# Side-chain replacements in a minibinder against ribonuclease H

The target is ribonuclease H from Bartonella tribocorum.

Target sequence: MASQQKVVEIYTDGACSGNPGVGGWGAILRWNGHERELYGGNAHTTNNQMELMAAICALKALKEPCLVDLYTDSVYVRNGISKWIEGWKKNNWRTASKSPVKNMELWQTLEDACSCHAVRWHWVKGHAGHPENERADALARKAIAQYRENGRFPT

Starting binder sequence: DRLRNKIIAYLEVIEQMADAAKHPVHRKLIRLIYQMVKRMFENGDDDMVVYEAAEAFLEEIDKLEKSGSDTITVEVEGETYTVSADELDNQ

Structure prediction before any mutation:
Amino acid sequence: MASQQKVVEIYTDGACSGNPGVGGWGAILRWNGHERELYGGNAHTTNNQMELMAAICALKALKEPCLVDLYTDSVYVRNGISKWIEGWKKNNWRTASKSPVKNMELWQTLEDACSCHAVRWHWVKGHAGHPENERADALARKAIAQYRENGRFPT
Amino acid sequence: DRLRNKIIAYLEVIEQMADAAKHPVHRKLIRLIYQMVKRMFENGDDDMVVYEAAEAFLEEIDKLEKSGSDTITVEVEGETYTVSADELDNQ
């Protein structure tokens, strides 16, 4: 049975109020005419960490192996996935100075989440105004706003 | 706000690229780019100009590993920004 994987489109973004500071992430999952919005955050984080969290959480929300078209405007995620992660794995997740790679646990979690699916990465330009990524950004900012009002992120 | 977060994210990427660079000339050049973009950001230059400069520099860094160049120049809003690895030592 060839090509019977479900195809899911995922659009992600991260945001921070202060960097580091209160941060949020947002994701839109689109499958077979259905759509799901996810968002969350962290009280002390960075924009790059929230970009990673958006991808991680969106992939983990999938209940079965999927073909995933994942759209991000994060140059940090792009360089990690495209250039750095294979070298990090070969060097036991340490830099040339023998320190652990920055955000090692988030990168490992992302790689694990990706291993459950067939992920195709789409690197979009952040200034170009892609509607779905702008919606994901709004979700990330919504998470921050909820934290500022209620002292907690959605579960 | 979003733009400032992107600039900080780009600075973090540039710094990590410098740490990963194998060629000493390229590593110095990338560190100079980091310092220039950071200085633009801290001096209160227009955030859009800083963002576009950082993005343009990132694209040139990607090309650098296939090139022998020791100088990178980008143009943003008609202004030219140049870094060269043969500049005087000043940190």
């Amino acid at each position: 049975m060839a090509s019977q994987q479900k195809v899911v489109e995922i659009y992600t973004d991260g945001a921070c109020s202060g960097n580091p500071g209160v941060g949020g992430w947002g994701a839109i999952l689109r499958w077979n005419g259905h759509e799901r919005e996810l968002y969350g955050g962290n009280a002390h984080t960075t924009n790059n960490q929230m970009e990673l969290m958006a991808a991680i959480c969106a992939l983990k929300a999938l209940k079965e192996p999927c073909l995933v078209d994942l759209y991000t405007d994060s140059v940090y995620v792009r360089n990690g996935i495209s250039k750095w992660i294979e070298g990090w794995k070969k060097n036991n997740w340490r830099t040339a100075s023998k320190s652990p790679v920055k955000n090692m646990e988030l990168w490992q979690t992302l790689e694990d989440a990706c291993s459950c699916h067939a992920v195709r990465w789409h690197w979009v330009k952040g200034h170009a105004g892609h509607p779905e990524n702008e919606r994901a950004d709004a979700l990330a900012r919504k998470a921050i706003a909820q934290y500022r009002e209620n002292g907690r992120f959605p579960t | 706000d979003r733009l400032r977060n992107k600039i900080i994210a780009y600075l973090e990427v540039i710094e990590q690229m410098a740490d990963a660079a194998k060629h000493p000339v390229h590593r110095k050049l990338i560190r100079l780019i980091y310092q220039m973009v950071k200085r633009m950001f801290e001096n209160g230059d227009d955030d859009m100009v800083v963002y576009e400069a950082a993005e343009a520099f990132l694209e040139e860094i990607d090309k650098l590993e296939k090139s022998g160049s020791d100088t990178i120049t980008v143009e943003v809003e008609g202004e030219t920004y140049t870094v060269s690895a043969d500049e005087l030592d000043n940190q």

All structures and binding outcomes described here are computed, and none is measured.

## Trial 1

Q: What does D to V at position 1, in the binder's opening loop, do?

A: Predicted affinity falls, so the starting design remains the incumbent. Binder D1 only grazes target C16, and V1 only grazes target R141. Next door, binder R2 loses its salt bridge to target D13, so the cost may be indirect.

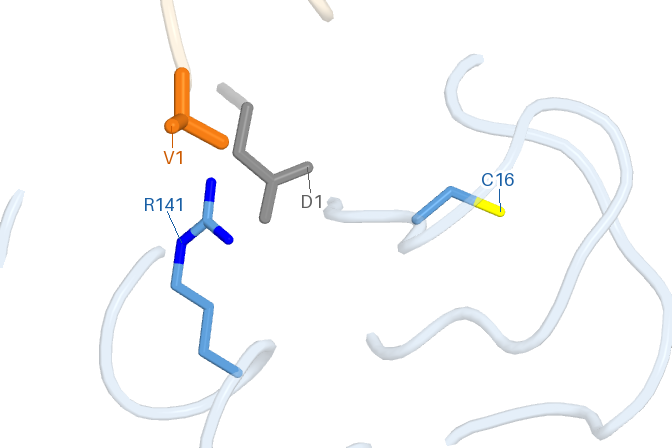
D to V at position 1, with the old side chain gray, the new one orange, and target C16 and R141 blue. Throughout, dashed lines are the polar contacts of just the one model drawn; the text goes by what most predictions agree on, which may be fewer bonds.

## Trial 2

Q: How does the binder fare with E to W at position 12 in helix 1 and D to Y at position 62 in helix 3?

A: It ranks far lower, and both replacements are dropped. In the incumbent, E12 hydrogen-bonds to target N48, and D62 forms salt bridges with target R78 and K83. The variant cannot be placed reliably on the target. Added bulk may be the problem, but neither ring can be singled out.

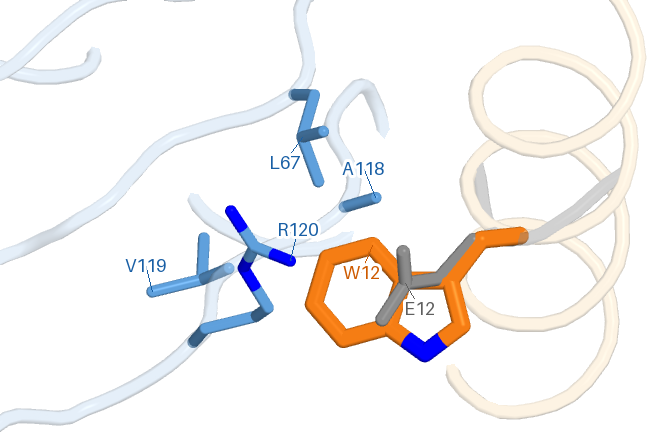
E to W at position 12, with the old binder overlaid on the new pose, near target L67, A118, V119 and R120.

## Trial 3

Q: What follows from Q to M at position 16, in helix 1?

A: The design ranks slightly higher and becomes the incumbent. Binder Q16 rests against target W84, while M16 reaches target Y76 as well. A flexible, nonpolar side chain plausibly suits these aromatic rings better than an amide does.

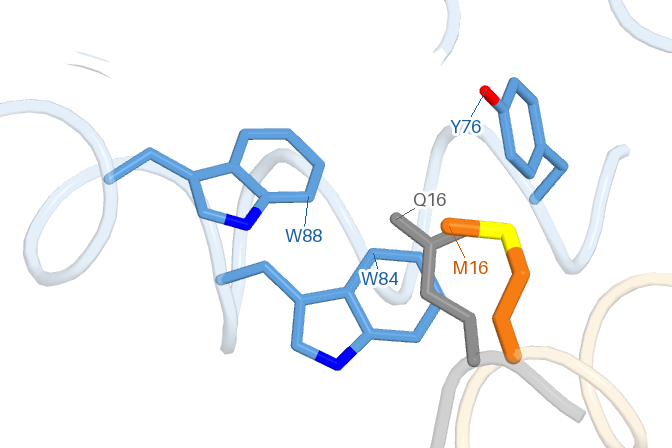
Q to M at position 16, with target Y76, W84 and W88.

## Trial 4

Q: What happens when helix 1 takes K to H at position 6, I to Y at position 8 and Y to L at position 10?

A: The variant is predicted to bind more weakly and is set aside. Binder K6 forms salt bridges with target D13, E51 and D73, whereas the shorter, largely neutral H6 just brushes target D73 and G126. Positions 8 and 10 still touch target N19 and V75, respectively. Lost charge pairing may contribute, though its effect is not isolated.

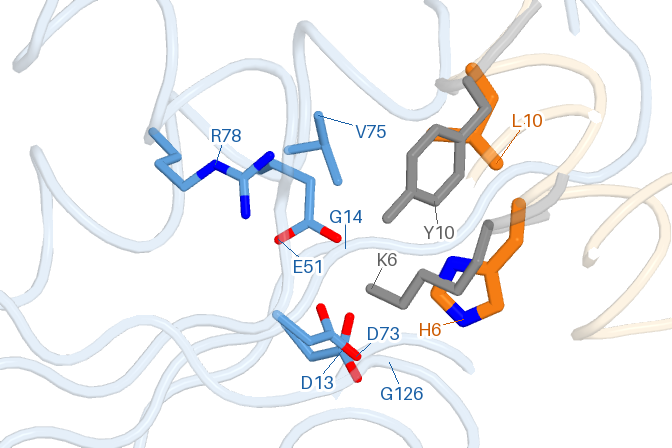
K to H at position 6 and Y to L at position 10, with target D13, E51, D73 and V75.

## Trial 5

Q: What is the effect of V to T at position 13 with A to V at position 20, both in helix 1?

A: Predicted affinity rises, and both are carried forward. Binder T13, similar in size to valine, stays against target V75, Y76 and W84 but leaves N79. Binder A20 has no lasting contact, while V20 reaches target W84. That added nonpolar contact may help, although the credit belongs to the pair.

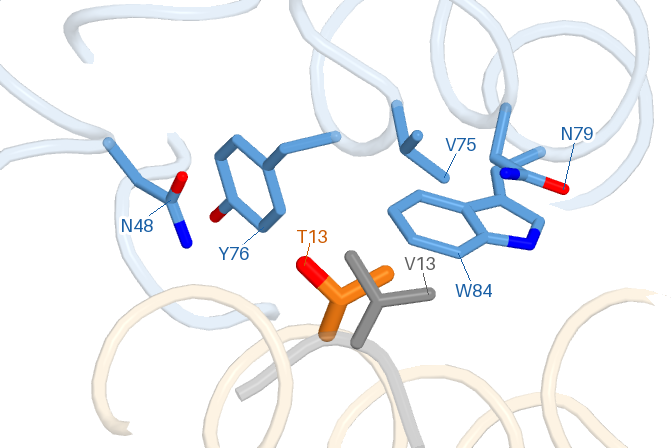
V to T at position 13, with target N48, V75, Y76, N79 and W84.

## Trial 6

Q: How do I to Y at position 8 and M to L at position 17, both in helix 1, compare with the incumbent?

A: Together they rank lower, and neither is kept. Binder Y8 lies against target N19, as I8 does. Binder L17 settles onto target W84, which M17 only skims. These contacts do not explain the decline.

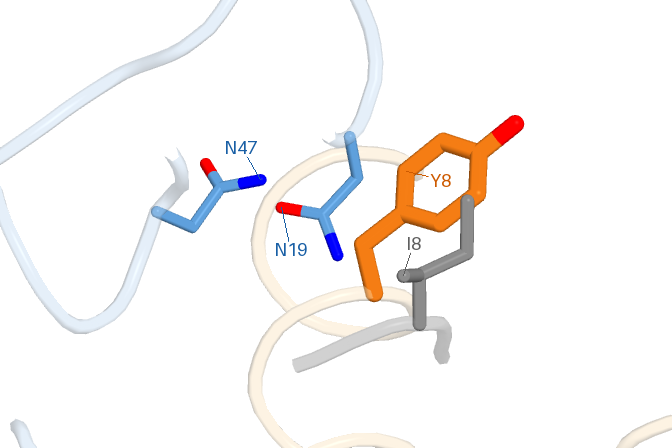
I to Y at position 8, with target N19 and N47.

## Trial 7

Q: What does V to L at position 20, in helix 1, do?

A: Modelled binding weakens, so valine stays. Binder V20 sits against target W84, but L20 meets target T95 instead, and binder M16 loses contact with target W88. The longer side chain seems to fit less well beside these tryptophans.

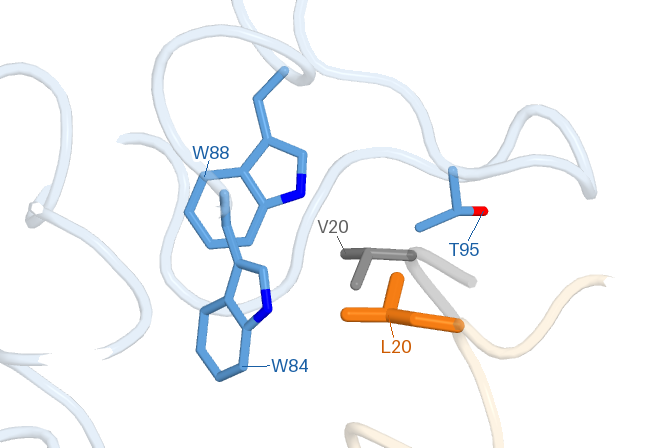
V to L at position 20, with target W84, W88 and T95.

## Trial 8

Q: Where does A to T at position 9, in helix 1, rank?

A: It ranks lower, leaving the incumbent in place. The backbone of binder A9 hydrogen-bonds to target N48. T9 loses that bond and makes only glancing contact with target N47, N48, S74, V75 and Y76. A branched side chain probably hinders the helix's close approach.

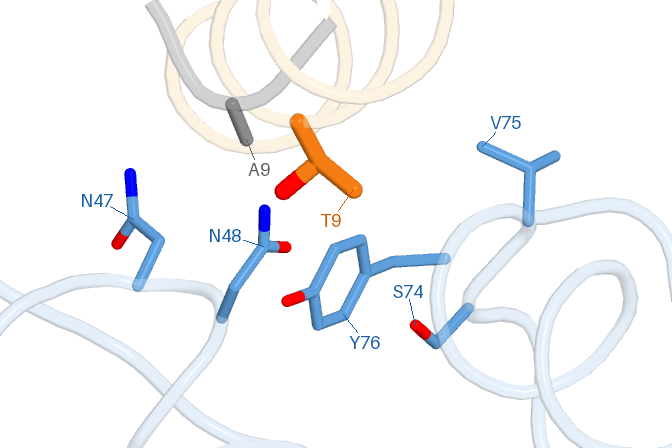
A to T at position 9, with target N47, N48, S74, V75 and Y76.

## Trial 9

Q: What comes of K to Y at position 6, in helix 1?

A: Predicted affinity is about unchanged, and lysine stays. In this incumbent, K6 hardly reaches target D73. Y6 hydrogen-bonds to that aspartate and leans on target H127, while binder D62 loses its salt bridge to target R78. Gains and losses may cancel.

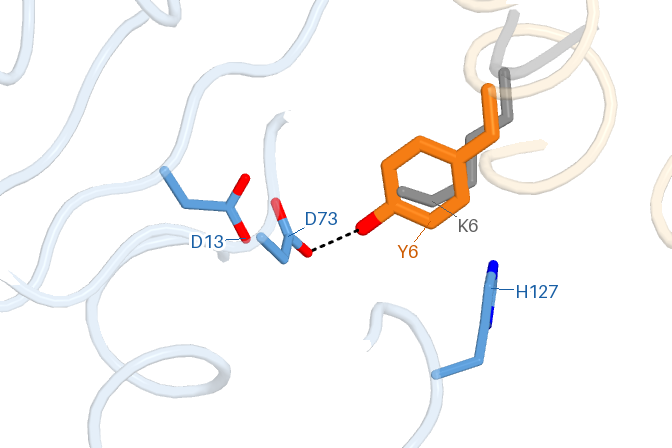
K to Y at position 6, with target D13, D73 and H127.

## Trial 10

Q: How does the design respond to R to F at position 2, early in helix 1?

A: It is predicted to bind more tightly and becomes the incumbent. Binder R2 holds a positive charge close to target R141, which is also positive. F2 instead nestles against target A15, C16, S17, R141 and I144, and binder N5 gains a hydrogen bond to the backbone of target S17. The neutral ring likely relieves repulsion while covering this patch.

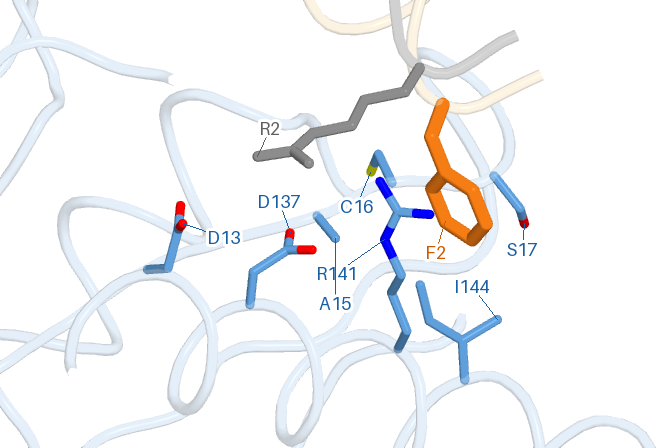
R to F at position 2, with target A15, C16, S17, R141 and I144.

## Trial 11

Q: What happens with N to L at position 5, I to Q at position 8 and Y to M at position 10, all in helix 1?

A: Predicted affinity falls, and the set is discarded. Binder N5 hydrogen-bonds to the backbone of target C16 and S17, which leucine's side chain cannot do. Binder Q8 touches target N19 more lightly than I8, and position 10 stays marginal against target V75. The lost hydrogen bonds are a plausible but unisolated cause.

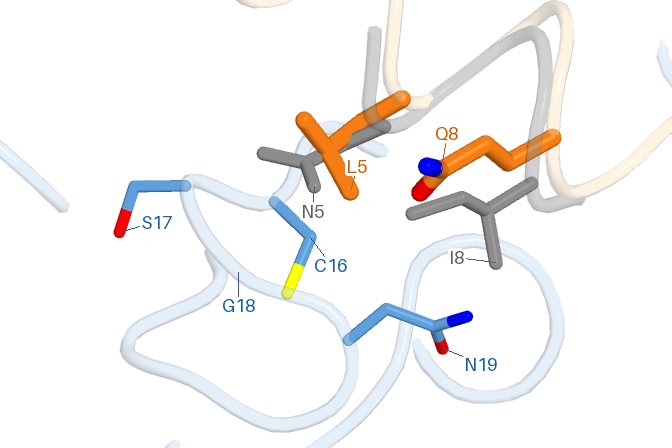
N to L at position 5 and I to Q at position 8, with target C16, S17, G18 and N19.

## Trial 12

Q: What is the result of T to W at position 13, in helix 1?

A: The design ranks far lower, so threonine stays. Binder T13 fits against target V75 and Y76, whereas the W13 variant has no dependable modelled placement. A site that accepts valine and threonine probably lacks room for an indole ring.

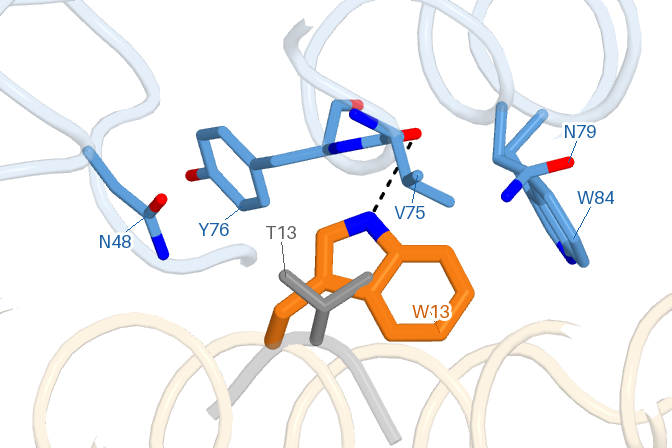
T to W at position 13, with target N48, V75, Y76, N79 and W84.

## Trial 13

Q: How does N to K at position 43, in helix 2, fare?

A: It ranks about level with the incumbent and is not adopted. Neither side chain has a persistent target contact, which probably explains why the added charge matters little.

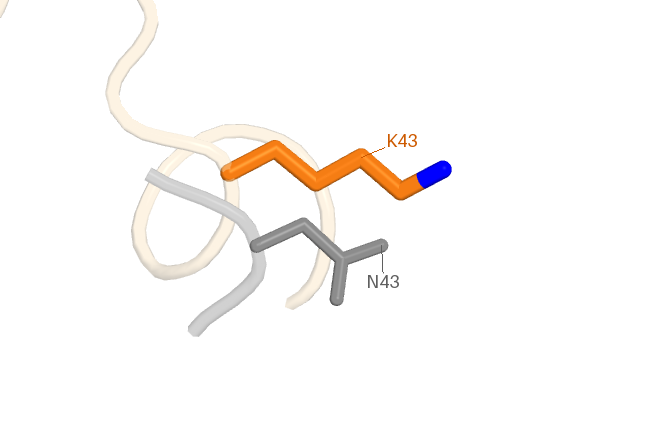
N to K at position 43, with no target residue near enough to draw.

## Trial 14

Q: What follows from V to L at position 20 in helix 1, plus Y to H at position 51 and D to F at position 62 in helix 3?

A: Predicted affinity falls sharply, and none is kept. Binder L20 touches target T95 as well as W84, and H51 retains contact with target H127. Binder F62 trades salt bridges with target R78 and K83 for packing on those residues, N79 and S82, plus a backbone hydrogen bond to K83. L20 alone ranks lower in trial 7, and a nonpolar ring on this polar patch may add to the cost.

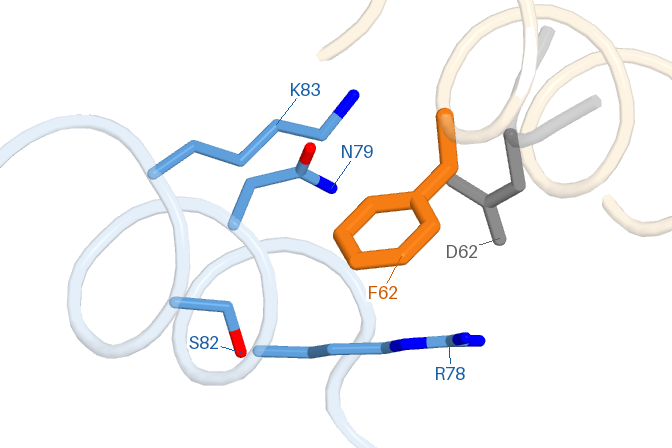
D to F at position 62, with target R78, N79, S82 and K83.

## Trial 15

Q: What does M to D at position 17, in helix 1, do?

A: Tighter binding is predicted, and the replacement joins the incumbent. Binder M17 only skims target V75, N79 and W84. D17 hydrogen-bonds to target N79 and W84, rests against W84 and forms a salt bridge with target K83. Its carboxylate appears to suit the surrounding hydrogen-bond donors and positive charge.

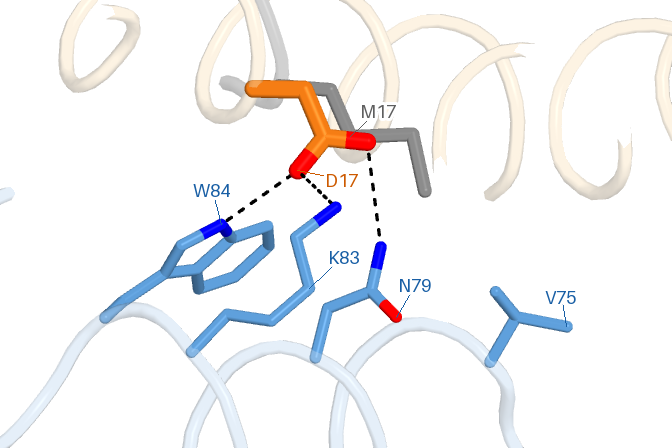
M to D at position 17, with target V75, N79, K83 and W84.

## Trial 16

Q: How do Y to L at position 10 and T to W at position 13 in helix 1 combine with Y to H at position 51 in helix 3?

A: The combination ranks far lower and is dropped. In the incumbent, Y10 touches target V75, T13 sits among target V75, Y76, N79 and W84, and Y51 meets target H127. No trustworthy arrangement emerges for the variant. W13 alone has the same effect in trial 12, making it the likeliest cause.

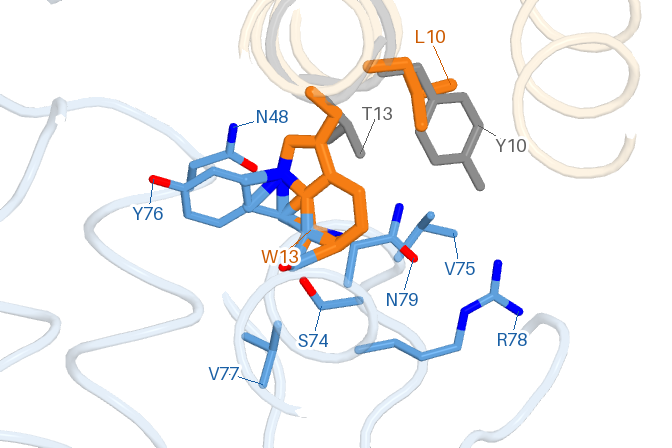
T to W at position 13 and Y to L at position 10, with target N48, V75, Y76 and N79.

## Trial 17

Q: What is the effect of S to A at position 69, in a binder loop?

A: Predicted affinity holds about steady, and serine stays. Neither residue engages the target consistently, so this position seems to lie outside the interface.

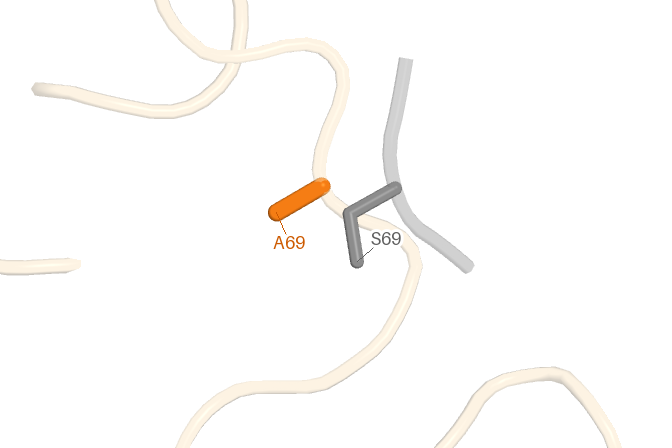
S to A at position 69, with no target residue close enough to show.

## Trial 18

Q: What comes of A to G at position 9 in helix 1, with D to A at position 62 and K to E at position 66 in helix 3?

A: The design ranks slightly higher, and all three are kept. Binder G9 preserves the backbone hydrogen bond to target N48 but gives up packing on N47, while binder Y10 gains hydrogen bonds to the backbone of target D73 and V75. Binder A62 forfeits the salt bridges to target R78 and K83, and position 66 has no regular contact before or after. Glycine may let the helix settle closer, but no replacement is isolated.

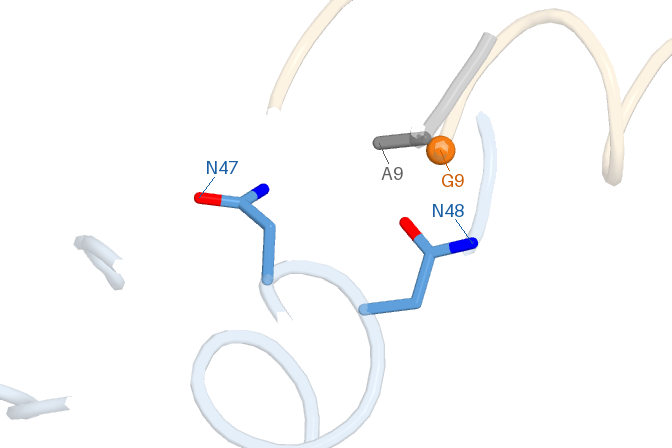
A to G at position 9, with target N47 and N48.

## The resulting design

The incumbent after trial 18 is the overall best. It ranks far higher than the start, and its interface is predicted with confidence. It carries F2, G9, T13, M16, D17, V20, A62 and E66.

Final binder sequence: DFLRNKIIGYLETIEMDADVAKHPVHRKLIRLIYQMVKRMFENGDDDMVVYEAAEAFLEEIAKLEESGSDTITVEVEGETYTVSADELDNQ

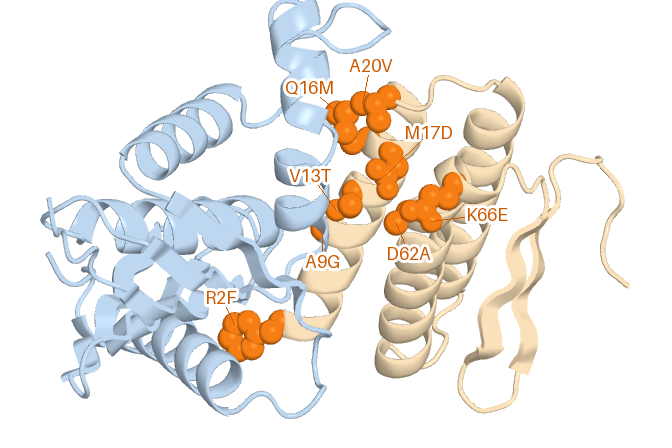
The final complex, with the target pale blue, the binder pale orange, and side chains that differ from the start as orange spheres.

## What this target wants from a binder

The predictions favor an interface carried mainly by binder helix 1. Single replacements give the clearest support: a neutral aromatic at position 2 beside target R141 and I144, a carboxylate at position 17 facing target N79, K83 and W84, and, more modestly, methionine at position 16 against the aromatic patch around target W84.

They also favor compact residues where the surfaces meet closely: glycine or alanine at binder position 9, threonine at 13 and valine at 20. Threonine at 9, leucine at 20 and especially tryptophan at 13 lower predicted affinity.

Support for keeping binder N5, I8, Y10 and E12 comes from combined replacements and is less certain. In the final model, I8 rests on target N19 and the others supply hydrogen bonds. Binder K6 pairs with target D13 and E51, although tyrosine ranks about the same when tried there.

Helix 3 adds packing from binder M48 and Y51 on target H127, and salt bridges from binder E55 and E59 to target K125 and R78, respectively. The charge at binder position 62 appears dispensable. The predictions disfavor the designs with an aromatic ring there, though each also carries other replacements.